# Substitutions in a nanobody against a Nocardia DUF6879 protein

The target was a DUF6879 family protein from Nocardia.

Target sequence: MKILQADEFLGLFEQCKESAFHIEVRDAYAVPDESEPFRRFLRNEEDDYEWFRDWLNIVNALGKRGAIMTRVRVVTEPHSDYHRWLLKTTKLNAEAGEDIRYLSRQMVDASKVPSDDWWIFDNHQVVFNLVDNEGRPAGGAATTDIQIVEHCRRVREQLWEMAIPYPEYFRSSAEGTDRP

Starting nanobody, numbered sequentially along the chain: EVQLVESGGGLVQPGGSLRLSCAASGRTGTIFTMAWFRQAPGQEREFVAGINVNSGSTLYADSVRGRFTNSRDNSKNTLYLQMNSLRAEDTAVYYCAAGLWNVPGGLYSAALMNYWGQGTLVTVSS

In silico complex, binder last:
Amino acid sequence: MKILQADEFLGLFEQCKESAFHIEVRDAYAVPDESEPFRRFLRNEEDDYEWFRDWLNIVNALGKRGAIMTRVRVVTEPHSDYHRWLLKTTKLNAEAGEDIRYLSRQMVDASKVPSDDWWIFDNHQVVFNLVDNEGRPAGGAATTDIQIVEHCRRVREQLWEMAIPYPEYFRSSAEGTDRP
Amino acid sequence: EVQLVESGGGLVQPGGSLRLSCAASGRTGTIFTMAWFRQAPGQEREFVAGINVNSGSTLYADSVRGRFTNSRDNSKNTLYLQMNSLRAEDTAVYYCAAGLWNVPGGLYSAALMNYWGQGTLVTVSS
């Protein structure tokens, strides 16, 4: 596997021709908990989402080239404050062109859920999201190994079929229905 | 490994200006973000300003928006913080930080930062 430089990883989105898929499996991924946008959410304050603009521009550019970006988020219910915040902000991802689905962890065999977040680009390359000893994001490791790529493609196929599209999931969730 | 060294702190009168510098060295090609945080005595470390090293996009805490400007010299791997219209409440130790990976967009929190400088003291006093 190759550890990517920052520009190499971001370049994969520019080089993407057909598809980019991301699986997110961490419930306890605490990286945004201290961020000002998350604190505004907890305080029920306005957010202009300026912090999200760079990512949304990447998604929009990829879609303009005719590529498709898809995502599955595996979440535990009842939702943490972090997941409630994600559910609210996912509207922006969807408007930018991501096709995002949510999968309740209680609805899937734990053995079918990967231990790490990862991307598949153009069905040929997998990038694993790395974490350091303290659980912080620490870059990505890329591989084109056929066995690893085929395994990740099968996992994507299985989870995508089970996952619920964001608009439907949001409407049925506590955030969308405001239910206790 | 990345090392960060801040400079430019000092004593300044209210309404004055200072420019802080943060020089990054080592394996800087893995850096996605750089940011300034500050910590006043008896307070939590707080976000001041951040920059996406690839896009150049910046983000500011509300308390400094319009007064502070974050910028980066790509050729020197140096982050700058231009601080204008300084107030007594800006008194703090200012820290440079760098993150290797950025959770969607410009999220800046201490928990996301992989490397920290030692800090430089800014005192705003009449």

Every structure and binding outcome here was computed, and none was measured.

## L107F and A111R

In the binder's CDR3, Leu107 rested against target Pro37 and Trp85, while Ala111 grazed target Val31, Glu34 and Arg136. The mutant was inferior by the score, so the starting design remained the reference.

Phe107 met target Trp51 and Trp85, and Arg111 lay against target Val31 and formed a salt bridge with Asp33. The new ion pair did not ensure a gain, though either substitution could have caused the loss.

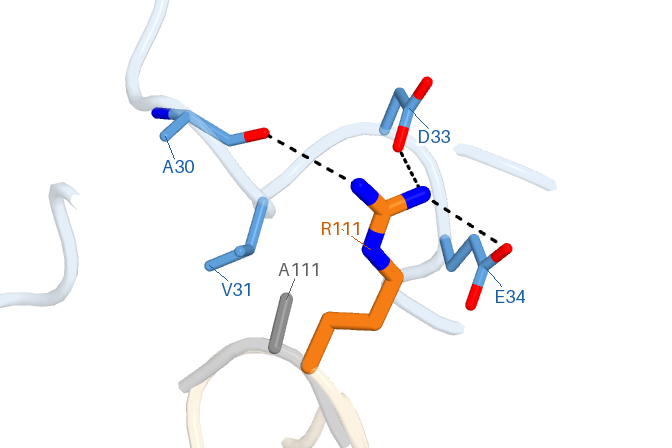
A111R, with the old side chain in gray, the new in orange, and target Val31, Asp33 and Glu34 in blue. Only one of the repeated predictions is pictured each time, with dashes for its possible hydrogen bonds; some don't hold up in repeat predictions, and the text doesn't count them.

## T30L

Thr30 in CDR1 made a backbone hydrogen bond to target Gln5. Leucine brought a predicted gain, and this mutant became the reference.

Leu30 packed against Gln5 in place of that bond, suggesting that the larger nonpolar side chain covered useful surface.

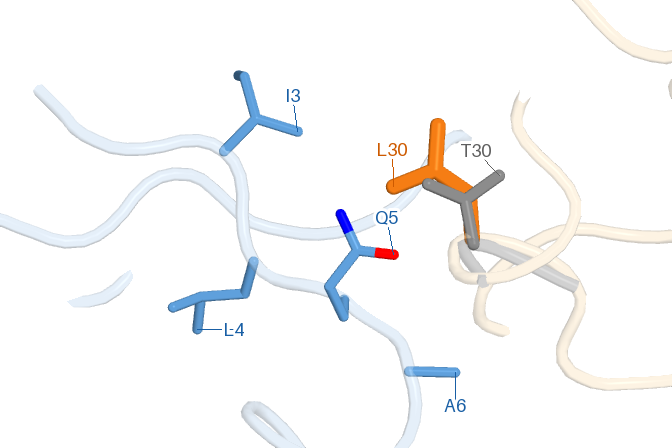
T30L beside target Ile3, Leu4, Gln5 and Ala6.

## S57R and A111R

Ser57 in CDR2 was hydrogen-bonded to target Asp54. Binder Ala111 touched target Val31 and made a backbone hydrogen bond to Arg136. The pair proved superior by the score, and both substitutions entered the reference.

Arg57 formed salt bridges with target Glu50 and Asp54 and lay along Arg53, whereas Arg111 only brushed the target. Binder Leu30 regained the backbone bond to target Gln5. A long cationic side chain reaching the acidic helix was the likelier source of the gain, although S57R was never tested alone.

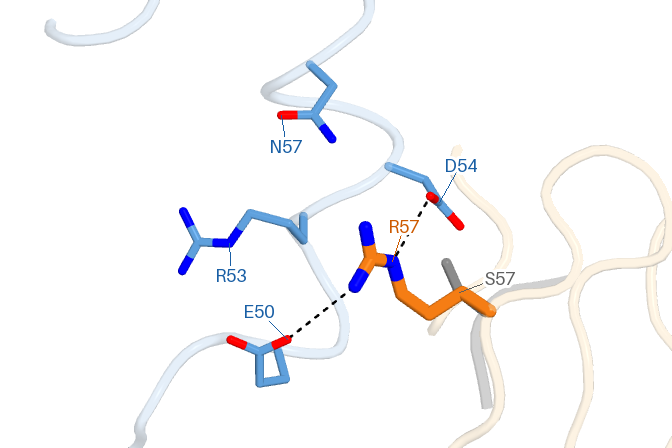
S57R with target Glu50, Arg53, Asp54 and Asn57.

## G29N and L107F

Gly29 in CDR1 shared a backbone hydrogen bond with target Ala6, and binder Leu107 sat among target Ser35, Pro37, Trp51 and Trp85. The result was a predicted loss, and the reference stood.

Both positions kept their partners, and Asn29 added target Gln5. However, binder Leu30 lost its bond to Gln5, and binder Pro104 left target Phe52. Both mutants containing Phe107 had lost ground, hinting that a rigid ring fitted less well than leucine, but neither isolated it.

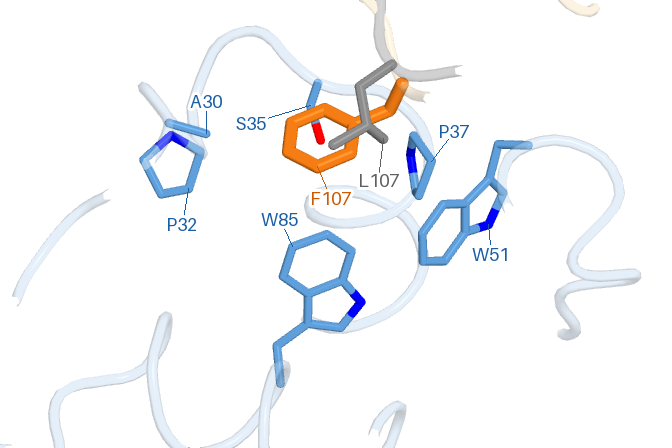
L107F among target Ser35, Pro37, Trp51 and Trp85.

## R57K and N114I

Binder Arg57 bridged target Glu50 and Asp54, while Asn114 in CDR3 hydrogen-bonded to target Asp132 and the Pro137 backbone. This mutant was far inferior by the score and was dropped.

Lys57 touched target Asp54 but made no salt bridge and sat near the like charge of Arg53. Ile114 leaned on target Arg136 without the former hydrogen bonds. Lysine may have been unable to replace arginine's broad guanidinium group, though the polar contacts lost at 114 could also have mattered.

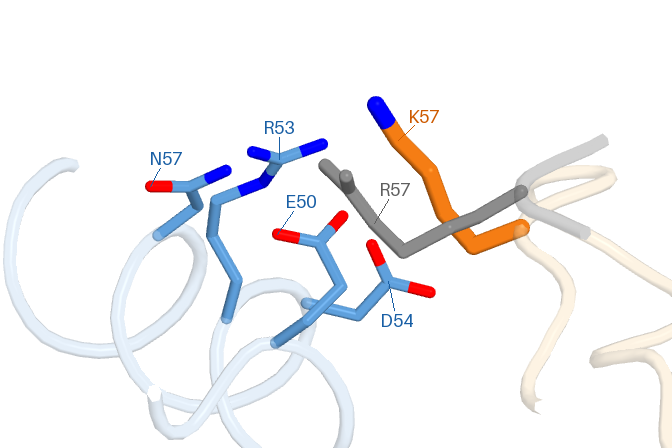
R57K near target Glu50, Arg53 and Asp54.

## W101M and P104Y

Within CDR3, Trp101 contacted target Phe9 and Pro137, and Pro104 contacted target Phe52 and Trp55. The score was essentially unchanged, and the reference was retained.

Met101 packed against target Phe9 and Gly139, Tyr104 hydrogen-bonded to target Glu24 and Arg71, and binder Gly106 gained a backbone bond with target Trp51. New polar contacts may have offset lost packing.

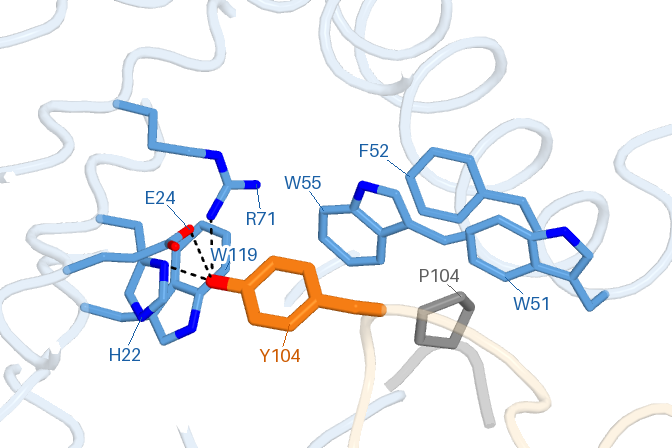
P104Y with target Glu24, Phe52, Trp55 and Arg71.

## Y108A

Tyr108 in CDR3 made only glancing contact with target Ser35. Truncating it produced a large predicted loss, so tyrosine stayed.

Ala108 also scarcely met the target, but its neighbors rearranged: despite some new contacts, binder Pro104 lost target Phe52 and Trp55, and binder Leu107 lost target Pro37. The tyrosine probably supported the shape of the loop.

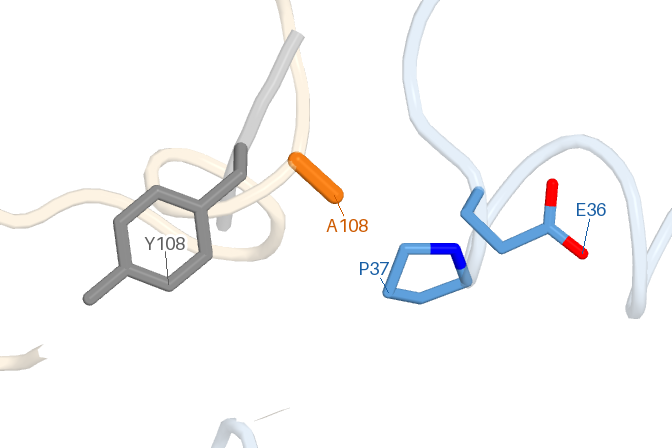
Y108A beside target Glu36 and Pro37.

## L100V

Leu100 in CDR3 lay against target Ala138. Valine scored about level with the reference and was not adopted.

Val100 still reached Ala138, so the shorter hydrophobic side chain apparently sufficed.

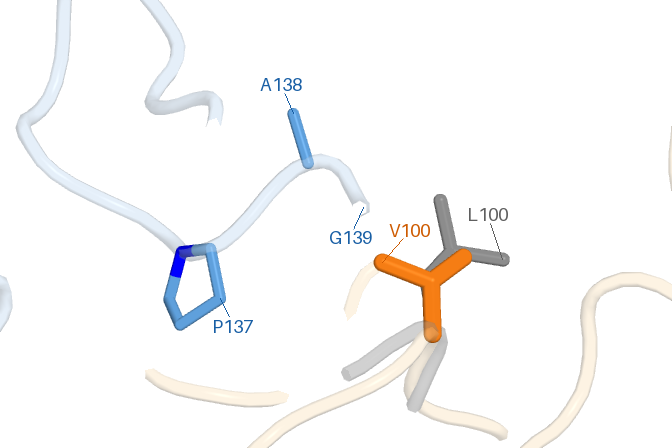
L100V with target Pro137, Ala138 and Gly139.

## W101V and V103I

Binder Trp101 spanned target Phe9 and Pro137, and its CDR3 neighbor Val103 touched target Leu10 and Trp55. A large predicted loss followed, leaving the reference in place.

Val101 retained only Pro137, while Ile103 traded its former partners for Phe9. Short, branched valine may have left space that tryptophan or methionine could fill, although V103I could have shared the blame.

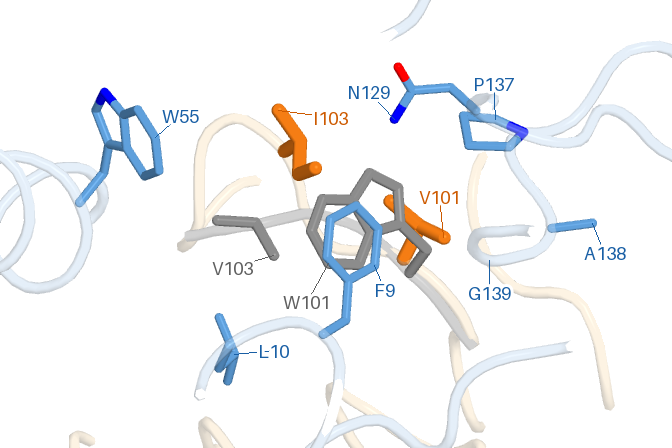
W101V and V103I among target Phe9, Leu10, Trp55 and Pro137.

## G29A and L112S

Binder Gly29 bonded to the backbone of target Ala6, while Leu112 in CDR3 skimmed target Val31, Pro32, Arg136 and Pro137. Neither a clear gain nor a loss was predicted, and the reference stood.

Ala29 kept the bond and touched target Gln5, although binder Leu30 lost its own bond there. Ser112 remained peripheral, which may explain the tolerance.

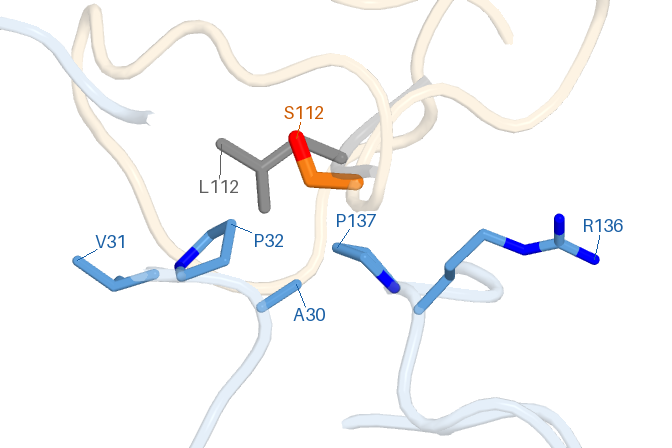
L112S near target Val31, Pro32, Arg136 and Pro137.

## S55K and L107K

Ser55 in CDR2 hydrogen-bonded to target Asp54, and binder Leu107 occupied the patch formed by target Ser35, Pro37, Trp51 and Trp85. The double lysine mutant was far inferior by the score and was discarded.

Its binding geometry could not be predicted reliably, so no new contacts could be assigned. Placing a charge in the largely nonpolar site at 107 was a plausible cost, inseparable here from any effect of S55K.

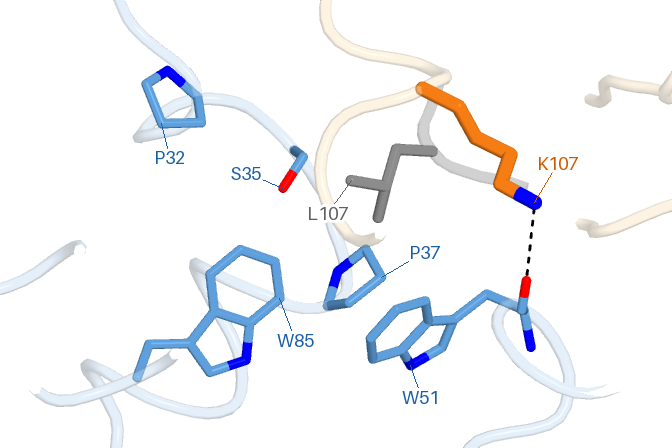
L107K with target Ser35, Pro37, Trp51 and Trp85.

## P104F

Pro104 in CDR3 rested on target Phe52 and Trp55. Phenylalanine left the score much as it was, and proline was kept.

Phe104 made only light contact with target Trp51, Phe52, Tyr82 and Leu86. Elsewhere, binder Gly106 gained a backbone bond with target Trp51 and binder Leu107 reached target Pro32, perhaps in compensation.

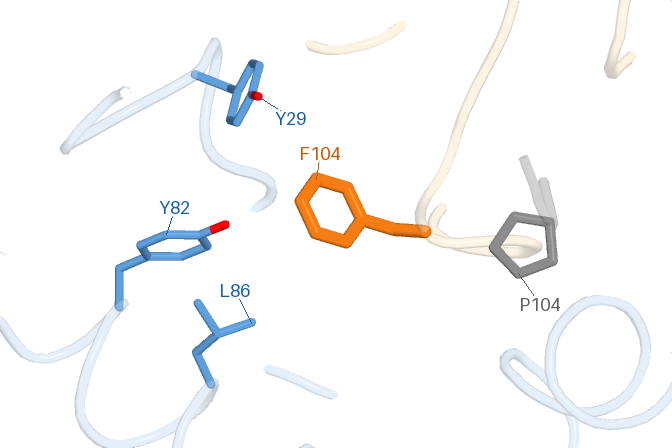
P104F near target Tyr29, Tyr82 and Leu86, with the old binder superimposed on the new pose.

## N54L and V103P

Asn54 in CDR2 touched target Leu10, and Val103 in CDR3 touched target Leu10 and Trp55. This mutant was superior by the score and became the reference.

Leu54 spread across target Ala6, Asp7 and Leu10, while Pro103 kept Trp55. Binder Trp101 reached target Phe13, and binder Pro104 and Gly106 engaged target Trp51, although binder Phe32 lost Leu10 and Pro104 lost Trp55. Better coverage of the target helix, a stiffer CDR3, or both could have explained the gain.

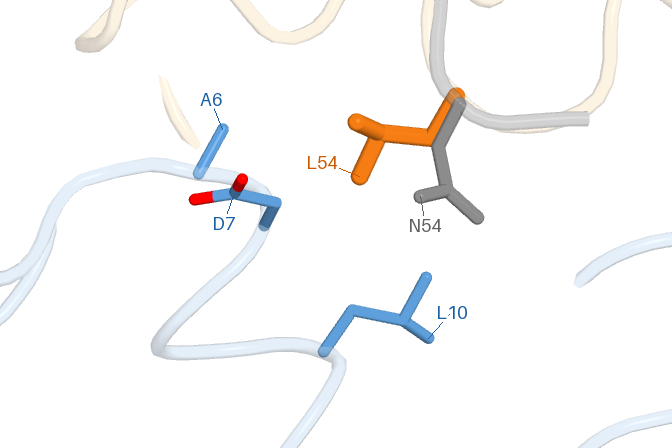
N54L against target Ala6, Asp7 and Leu10.

## S109T and N114R

In CDR3, Ser109 contacted target Glu34, and Asn114 hydrogen-bonded to the backbone of target Pro137. The predicted outcome was neutral, and neither substitution was carried forward.

Thr109 added target Ser35, while Arg114 formed a salt bridge with target Asp132 and touched Ala138. Binder Pro104 and Gly106 lost their contacts with target Trp51, possibly cancelling the benefit.

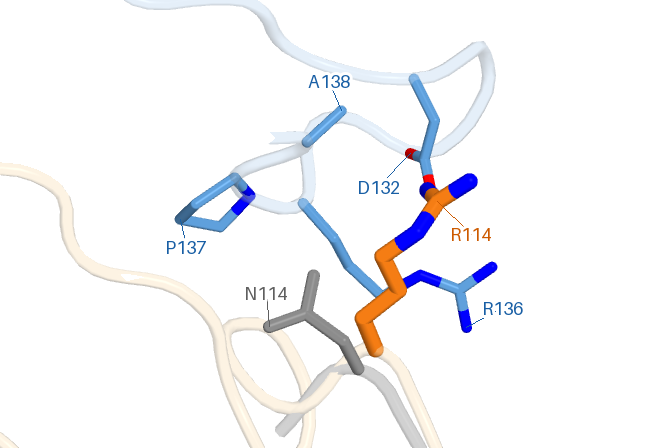
N114R with target Asp132, Arg136, Pro137 and Ala138.

## L54F and L112Q

Binder Leu54 covered target Ala6, Asp7 and Leu10, while binder Leu112 grazed target Arg136 and Pro137. By the score, the mutant was comparable to the reference and did not replace it.

Phe54 kept the same partners. Gln112 hydrogen-bonded to the backbone of target Ala30 and packed against Pro32 and Pro137, but binder Gly106 lost its bond to target Trp51. The changes may again have balanced out.

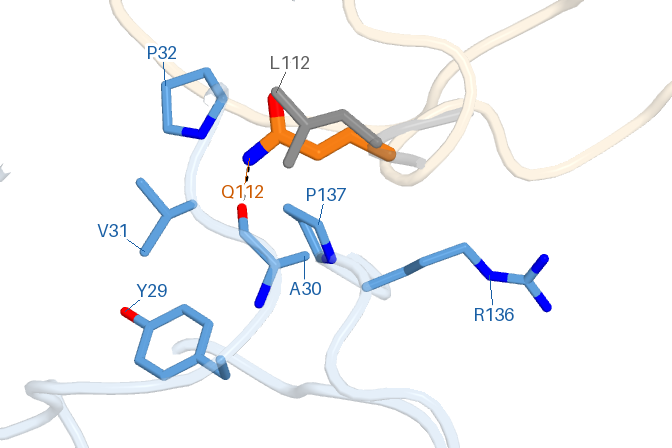
L112Q beside target Ala30, Pro32, Arg136 and Pro137.

## T30L, N54L, S57R, V103P and A111R together

The best design carried these substitutions. It was far superior to the start by the score, and its interface was predicted with confidence.

Final sequence: EVQLVESGGGLVQPGGSLRLSCAASGRTGLIFTMAWFRQAPGQEREFVAGINVLSGRTLYADSVRGRFTNSRDNSKNTLYLQMNSLRAEDTAVYYCAAGLWNPPGGLYSARLMNYWGQGTLVTVSS

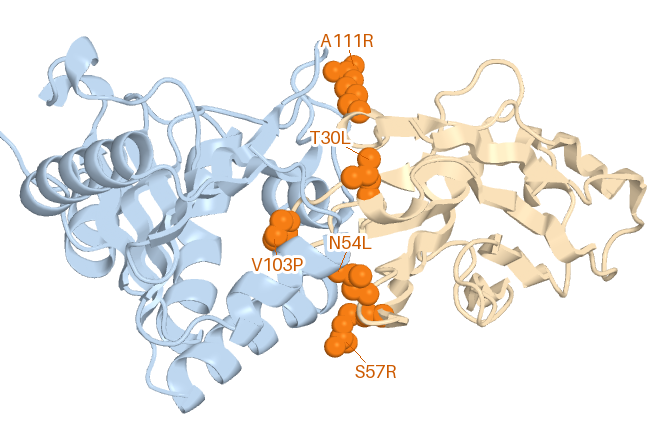
The final complex, with the target in pale blue, the binder in pale orange and the substituted side chains as orange spheres.

## What the predictions favored

In CDR2, the predictions favored arginine at 57 facing target Glu50 and Asp54, with binder Asn52 and Ser55 also hydrogen-bonding to Asp54. Leucine or phenylalanine at binder position 54 suited the target helix around Leu10. Outside this loop, binder Gly29 bonded to target Ala6, and framework Asp62 paired with target Arg40.

In CDR3, they favored nonpolar packing: a large side chain at 101 against target Phe9, prolines at 103 and 104 beside target Trp51, Phe52 and Trp55, and leucine at 107 near target Trp85. Binder Tyr108 mattered despite its scant contact, whereas positions 100, 104 and 112 tolerated change.

The clearest substitution to avoid was Y108A. Mutants with lysine at 57, valine at 101, or phenylalanine or lysine at 107 were also disfavored, though each carried another substitution. An added salt bridge or hydrogen bond did not reliably bring a predicted gain, especially when existing contacts were lost.